Student: The target is a GDSL-type esterase/lipase family protein from Actinomycetes.

Target sequence: RYGNSFDKTIRTKTYPAIVKSLRAVHKKAPHARVAILTYPWILPKKTGCFPSMPVAKGDVPYLRNEQATLNSAVVRAAKKTHSVAVNLNGVSNGHDACKKAGVRWIEPVIGGSNPVIVHPNPLGERRMAKQAEKVLHLH

Starting nanobody: EVQLVESGGGLVQPGGSLRLSCVGSGRTLEDYVVGWYRQAPGQEPEFLARIETDGEINYADSVKGRFTISRDLAKSTVYLQMDYLKPEDTAVYYCNARLLLIFFFAWGQGTQVTVSS

Backbone model:
């Protein structure tokens, strides 16, 4: 059930590109602390919220796993390049687009948008920034 | 931006066959994961079949052996061949295109398939 083309793309294209980008930032700003964030969870592990997120029931675990693979590549690229990974997997759990307003960090697709494009909402952006400050020890 | 139009639905007797088409416009389908889904009244959509960007195919167990997904990238078209149709296959059938790595989804408007004596 896993998408082999996604895993291959991550391994052969996405991960090396992230490494290259992080190395370029280090080279341009050699005295800066460099951090990269994972994305907050977009979908829950198992049960979605059709039609608010127009994702079929059988696809929810599949897409959750794709995001896990992508987030893992981000963390590994940060380690490889001596950058700081701001891993949102833990803190964003329970805040996916299928949660209630005031809880979710990602807005669901309301009104039947097609194509679907997802974005963090203001709460999500603030909580992502707060996690980055915590990981980087900024106050 | 990709737009999808499904066609090929209709009324068919049990045991019959239909071939659905999903035509993409605006962009070629070679970079999209394309899938077929169906929704019966009062139910959530059911995944049926998916073709990955590299051509790998996956089927739901409920249709394996009866439904076949294929694509013609030159025509920007993905097909669903449905054989040995049963009344429980009655539903609106949708195609869906998703870009890898950016969580971008496009749905077609659907085509009705009715299997009835």
């Amino acid at each position: 059930r896993y998408g082999n083309s996604f895993d291959k793309t991550i391994r052969t294209k996405t991960y090396p590109a992230i490494v290259k980008s992080l190395r370029a930032v280090h080279k341009k700003a050699p005295h800066a602390r460099v951090a990269i964030l994972t994305y907050p969870w977009i979908l829950p592990k198992k049960t979605g919220c059709f039609p608010s997120m127009p994702v079929a029931k059988g696809d929810v675990p599949y897409l959750r796993n794709e995001q896990a693979t992508l987030n893992s590549a981000v963390v590994r690229a940060a380690k490889k390049t001596h950058s700081v990974a701001v891993n949102l997997n833990g803190v964003s759990n329970g805040h996916d687009a299928c949660k209630k307003a005031g809880v979710r960090w990602i807005e669901p697709v309301i009104g039947g948008s097609n194509p679907v494009i997802v974005h963090p909402n203001p709460l999500g952006e603030r909580r992502m920034a707060k996690q980055a400050e915590k990981v980087l020890h900024l106050h | 931006e990709v737009q999808l139009v499904e066609s090929g639905g209709g009324l068919v007797q049990p045991g019959g066959s239909l071939r659905l088409s999903c035509v993409g416009s605006g962009r070629t389908l070679e970079d999209y994961v394309v899938g077929w889904y169906r929704q019966a009244p009062g139910q959530e959509p059911e995944f049926l079949a998916r073709i990955e960007t590299d051509g790998e195919i996956n089927y739901a167990d409920s249709v394996k052996g009866r439904f076949t997904i294929s694509r013609d990238l030159a025509k920007s078209t993905v097909y669903l061949q449905m054989d040995y149709l049963k009344p429980e296959d009655t539903a609106v059938y949708y195609c869906n295109a998703r870009l890898l790595l950016i969580f971008f989804f496009a749905w077609g408007q659907g085509t009705q398939v009715t299997v009835s004596s």

Tutor: The structures are computed, so every effect on binding is a prediction rather than a measurement.

Student: Numbering sequentially along each chain, what does p.Leu101Arg in the binder's CDR3 loop do?

Tutor: It is predicted to impair binding, so leucine stays. Leu101 rests against target Phe6, whereas the arginine variant cannot be placed reliably. A charge may be unwelcome beside that aromatic ring.

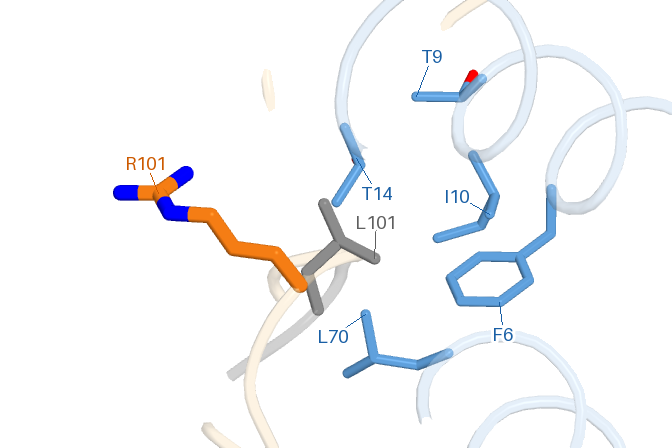
The p.Leu101Arg site, with the old side chain gray, the new one orange, and target residues including Phe6 and Leu70 blue. Only one of the repeated predictions is pictured each time, with dashes for its possible hydrogen bonds; some don't hold up in repeat predictions, and the text doesn't count them.

Student: And p.Arg50Gly, in CDR2?

Tutor: Predicted binding is far weaker, and arginine remains. It forms a salt bridge with target Asp59 and leans on Tyr62. Glycine has no side chain for either job, which may be why no dependable pose emerges.

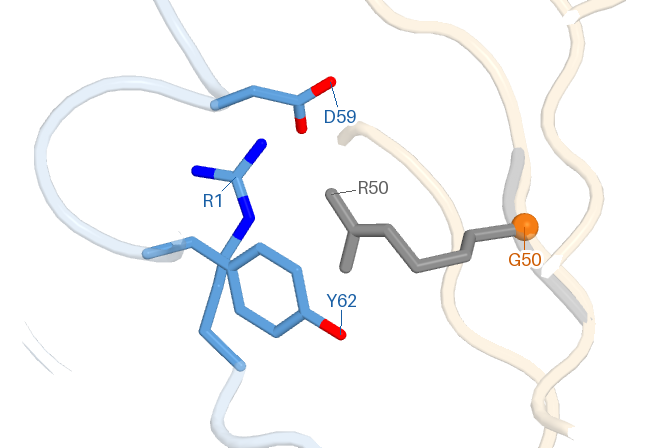
The p.Arg50Gly variant laid onto the earlier pose, beside target Asp59 and Tyr62.

Student: What about p.Glu56Asn in the same loop?

Tutor: It is predicted to be harmless, but brings no gain and is not kept. Glu56 lies against target Asn4, while asparagine only grazes Gly3 and Asn4. The negative charge seems dispensable.

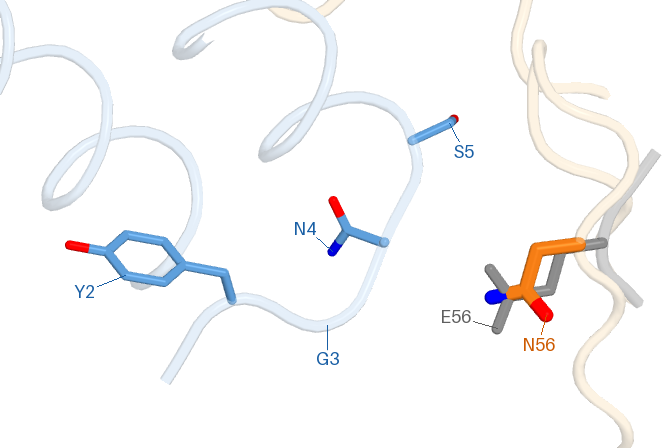
The p.Glu56Asn substitution near target Gly3 and Asn4.

Student: How does p.Arg98Asn in CDR3 fare?

Tutor: It comes out behind in the prediction and is dropped. Arg98 pairs with target Glu66 in a salt bridge, hydrogen-bonds to Tyr62 and touches Leu63. Short, neutral asparagine probably cannot replace these interactions, and its placement is uncertain.

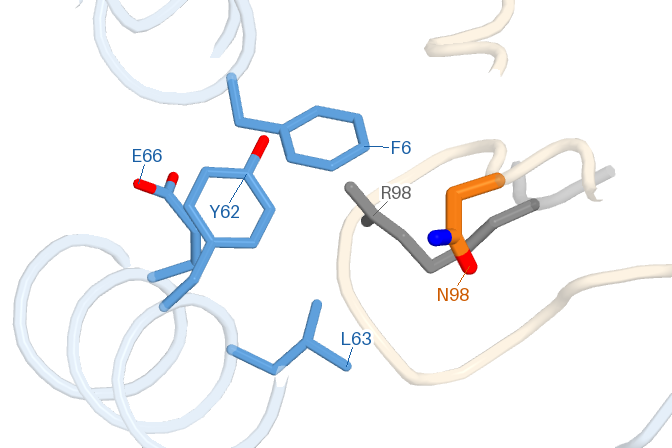
Target Tyr62, Leu63 and Glu66 around p.Arg98Asn.

Student: What happens with p.Phe105Pro, also in CDR3?

Tutor: It is predicted to be helpful, giving the best design so far. Phe105 has packing and a backbone hydrogen bond with target Val116, while proline has no consistent partner. However, the pose shifts: binder Val33 meets target Phe6, binder Phe47 meets Gly58, and the Leu101 backbone bonds to target Glu66. Binder Asp54 leaves target Ser5, and Phe104 leaves target Pro115 and Ile117. Proline's constrained backbone may favor this arrangement.

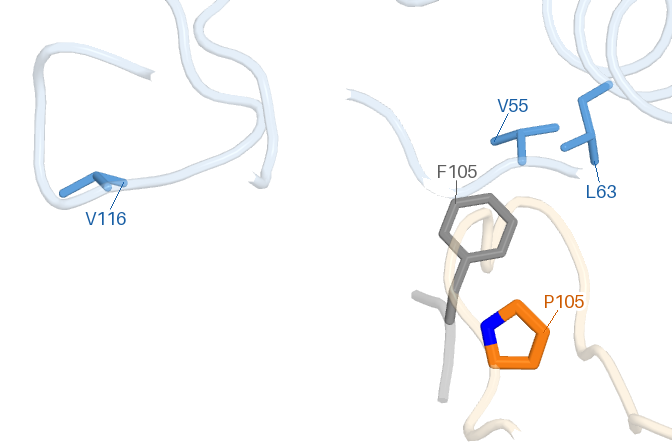
The p.Phe105Pro site with target Val55, Leu63 and Val116.

Student: This round combines p.Glu52Phe in CDR2 with p.Leu99Asn in CDR3. What follows?

Tutor: The pair is predicted to be very harmful, and neither is kept. Glu52 hydrogen-bonds to target Ser5 and Tyr62, while Leu99 just brushes Phe6. The variant has no trustworthy pose. Phenylalanine's inability to make those bonds is a plausible cause, but the two effects cannot be separated.

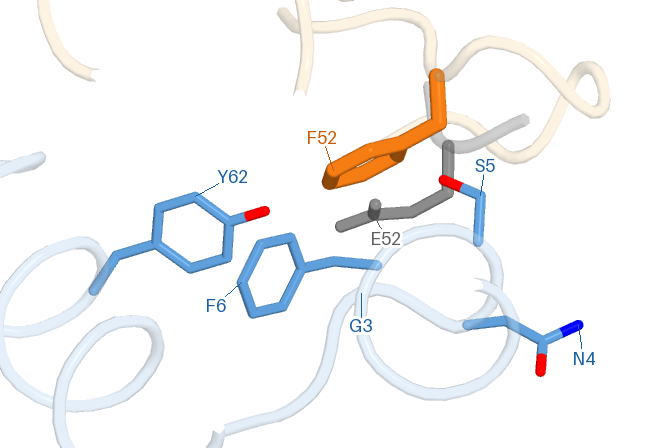
The p.Glu52Phe substitution beside target Ser5 and Tyr62.

Student: What does p.Phe104Tyr in CDR3 do?

Tutor: Predicted binding is stronger, so it carries forward. Tyrosine retains the ring's contacts with target Pro54, Val109 and Val118, though not Met53. Neighboring Phe103 gains target Glu66, Gln67 and Leu70, while the three contacts gained with proline disappear. The hydroxyl shows no hydrogen bond, so the benefit may come from the loop resettling.

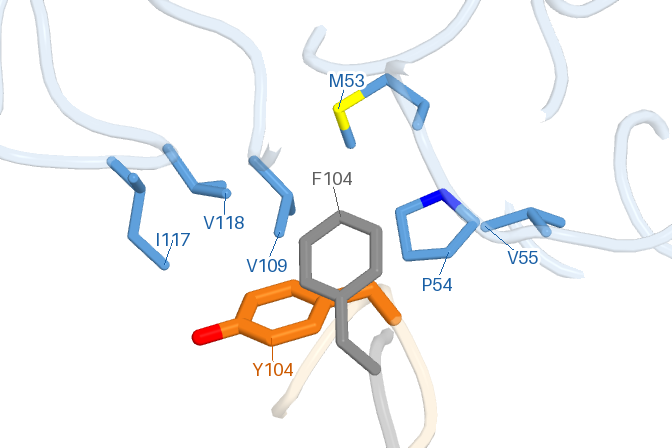
Target Pro54, Val109 and Val118 around p.Phe104Tyr.

Student: And p.Glu56Asp, back in CDR2?

Tutor: It comes out level in the prediction, and glutamate stays. Glu56 now hydrogen-bonds to target Asn4, which the shorter aspartate scarcely reaches. That bond apparently contributes little.

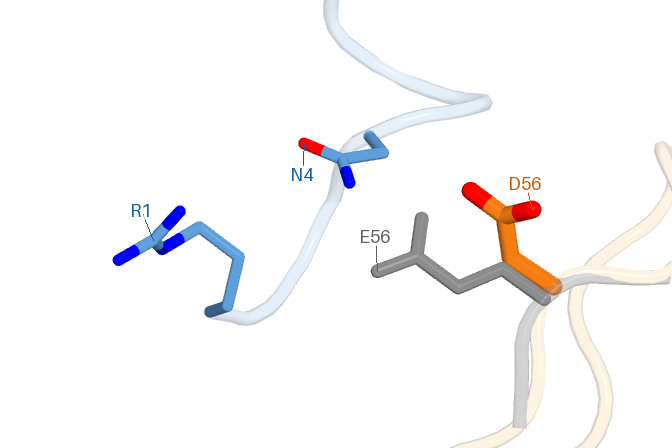
The p.Glu56Asp site with target Arg1 and Asn4.

Student: How about p.Leu101Phe with p.Phe103Tyr, both in CDR3?

Tutor: Together they are predicted to improve binding, and both join the best design so far. Leu101 touches target Phe6 and Leu70; phenylalanine covers Ile10, Thr14, Glu66 and Leu70, with a backbone hydrogen bond to Glu66. Tyr103 holds on to target Ile42, Leu63, Glu66 and Gln67 but gives up Phe6 and Leu70. Binder Glu52 and Glu56 also gain packing on target Ser5 and Gly3, respectively. The larger residue at 101 may fit these helices better, though neither substitution can be credited alone.

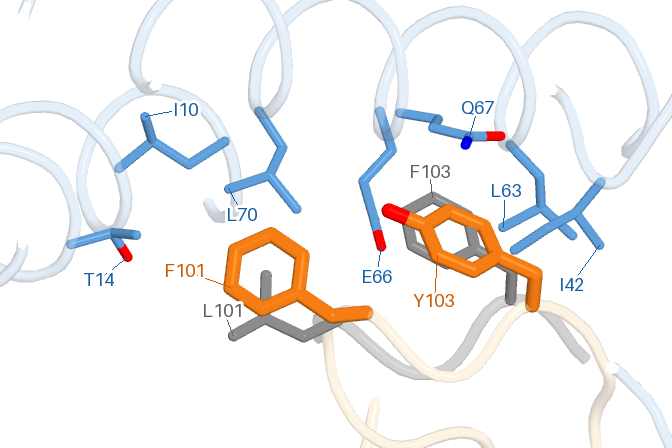
The p.Leu101Phe and p.Phe103Tyr substitutions among target Thr14, Ile42, Glu66 and Leu70.

Student: What comes of p.Glu56Met in CDR2?

Tutor: Predicted binding is essentially unchanged, so it is not adopted. Methionine preserves the contact with target Gly3 but loses a hydrogen bond to the Asn4 backbone, again suggesting a tolerant position.

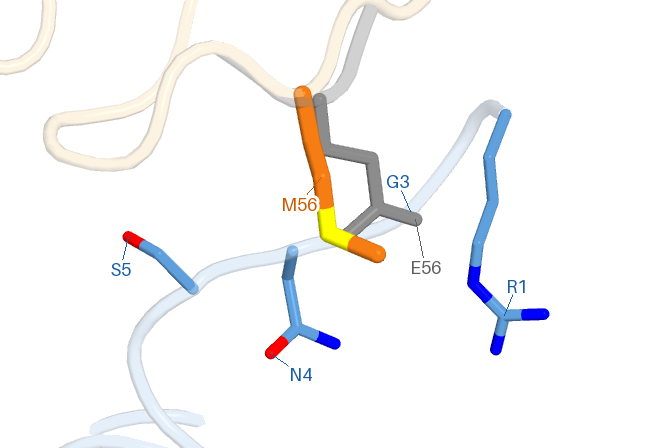
Target Gly3 and Asn4 beside p.Glu56Met.

Student: And p.Leu99Lys in CDR3?

Tutor: It comes out ahead in the prediction and is kept. Leucine has no lasting target contact here, and lysine merely skims target Phe6, so the effect is probably indirect. Binder Val33 and Thr53 gain contact with Phe6, and Glu52 bonds to the target's Ser5 backbone, although Phe101 loses target Ile10 and Glu66.

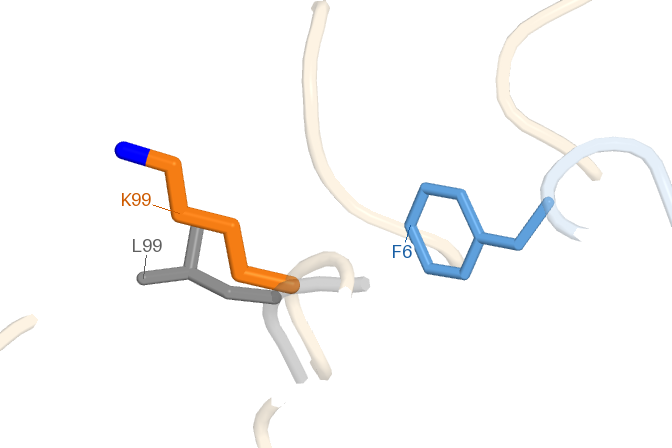
The p.Leu99Lys substitution near target Phe6.

Student: What about p.Tyr103Leu in that loop?

Tutor: Predicted binding is weaker, so tyrosine remains. Both side chains touch target Ile42, Glu66 and Gln67, and binder Trp107 even gains packing on target Pro54. The contacts do not explain this result.

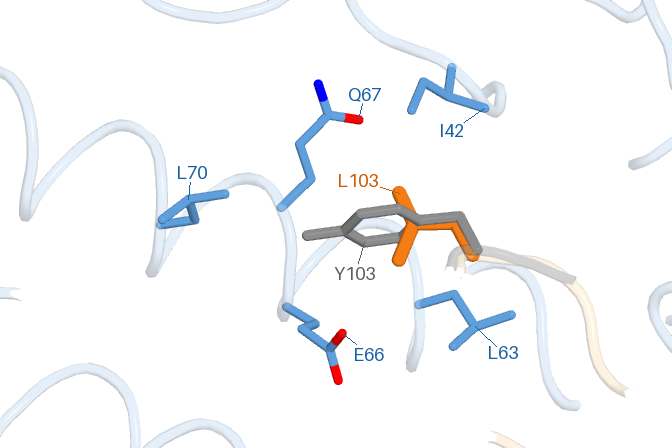
Target Ile42, Glu66 and Gln67 around p.Tyr103Leu.

Student: How does p.Val33Ser in CDR1 do?

Tutor: It is predicted to be helpful and enters the best design so far. Valine touches target Phe6; serine touches Tyr2 as well. Binder Phe47 now meets target Arg1, and Arg50 hydrogen-bonds to the target's Arg1 backbone and Tyr2, while Glu52 loses its bonds to target Ser5 and Tyr62. The smaller side chain may make room for the start of the target chain.

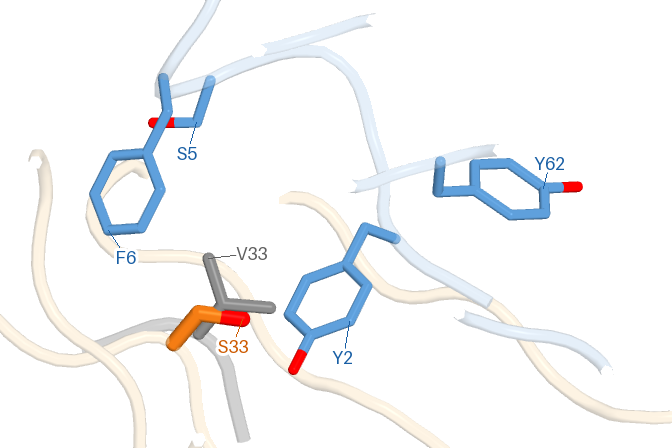
The p.Val33Ser site with target Tyr2 and Phe6.

Student: And p.Thr53Ser in CDR2?

Tutor: It is predicted to be harmless, with no advantage, so threonine stays. Serine keeps the hydrogen bond to target Ser5 but loses the Phe6 contact, suggesting threonine's methyl group matters little.

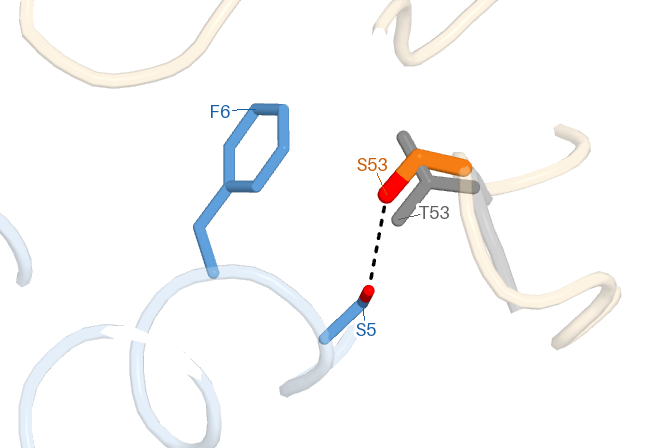
Target Ser5 and Phe6 beside p.Thr53Ser.

Student: What does a round pairing p.Glu52Phe with p.Asn58Ser, both in CDR2, show?

Tutor: It falls far behind in the prediction, and both are discarded. Phenylalanine lies against target Tyr2 and Ser5 but lacks glutamate's hydrogen bond to the Gly3 backbone. Serine hardly reaches target Arg1, to which asparagine bonds. Binder Ser33 also loses target Tyr2, and Arg50 loses its bonds to Arg1 and Tyr2. This polar network seems to unravel, though either substitution could be responsible.

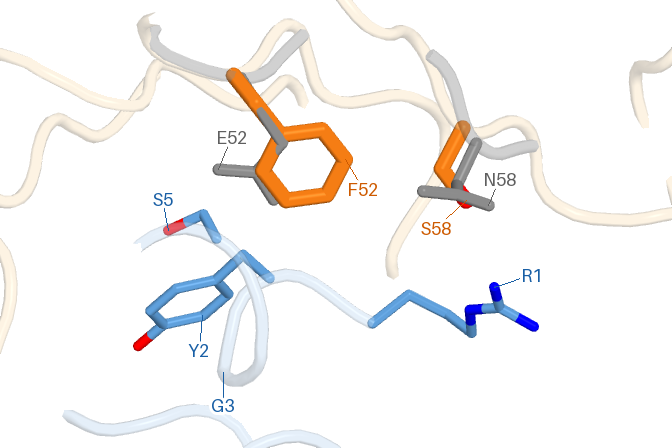
The p.Glu52Phe and p.Asn58Ser substitutions near target Arg1, Tyr2, Gly3 and Ser5.

Student: Which design is best overall?

Tutor: The one carrying p.Val33Ser, p.Leu99Lys, p.Leu101Phe, p.Phe103Tyr, p.Phe104Tyr and p.Phe105Pro. Its predicted binding is far stronger than the starting nanobody's, and its interface is modeled with confidence.

Final sequence: EVQLVESGGGLVQPGGSLRLSCVGSGRTLEDYSVGWYRQAPGQEPEFLARIETDGEINYADSVKGRFTISRDLAKSTVYLQMDYLKPEDTAVYYCNARKLFIYYPAWGQGTQVTVSS

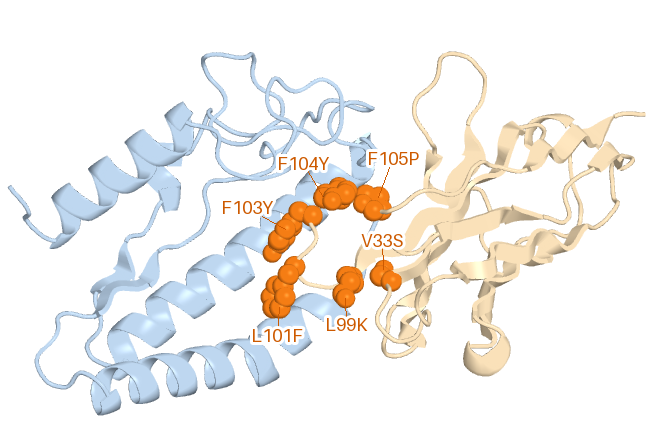
The whole final complex, with the target pale blue, the binder pale orange, and side chains that differ from the start as orange spheres.

Student: So what does this target want from a binder?

Tutor: The predictions favor an aromatic CDR3: Phe101 against target Thr14 and Leu70, Tyr103 against Ile42, Leu63, Glu66 and Gln67, and Tyr104 against the nonpolar Pro54, Val109 and Val118. Binder Arg98 supplies a positive charge for target Glu66, while Pro105 and Lys99 may help indirectly.

They also favor a small Ser33 and polar Arg50, Glu52 and Asn58 around the target's first residues. Framework Tyr37 and Trp107 hydrogen-bond to target Asp59 and the Pro54 backbone, respectively, though neither is tested by substitution. Binder position 56 accepts varied side chains, and 53 accepts serine or threonine.

The predictions argue against glycine at 50, asparagine at 98, arginine at 101 and leucine at 103. Phenylalanine at 52 is suspect too, although it only appears alongside another substitution.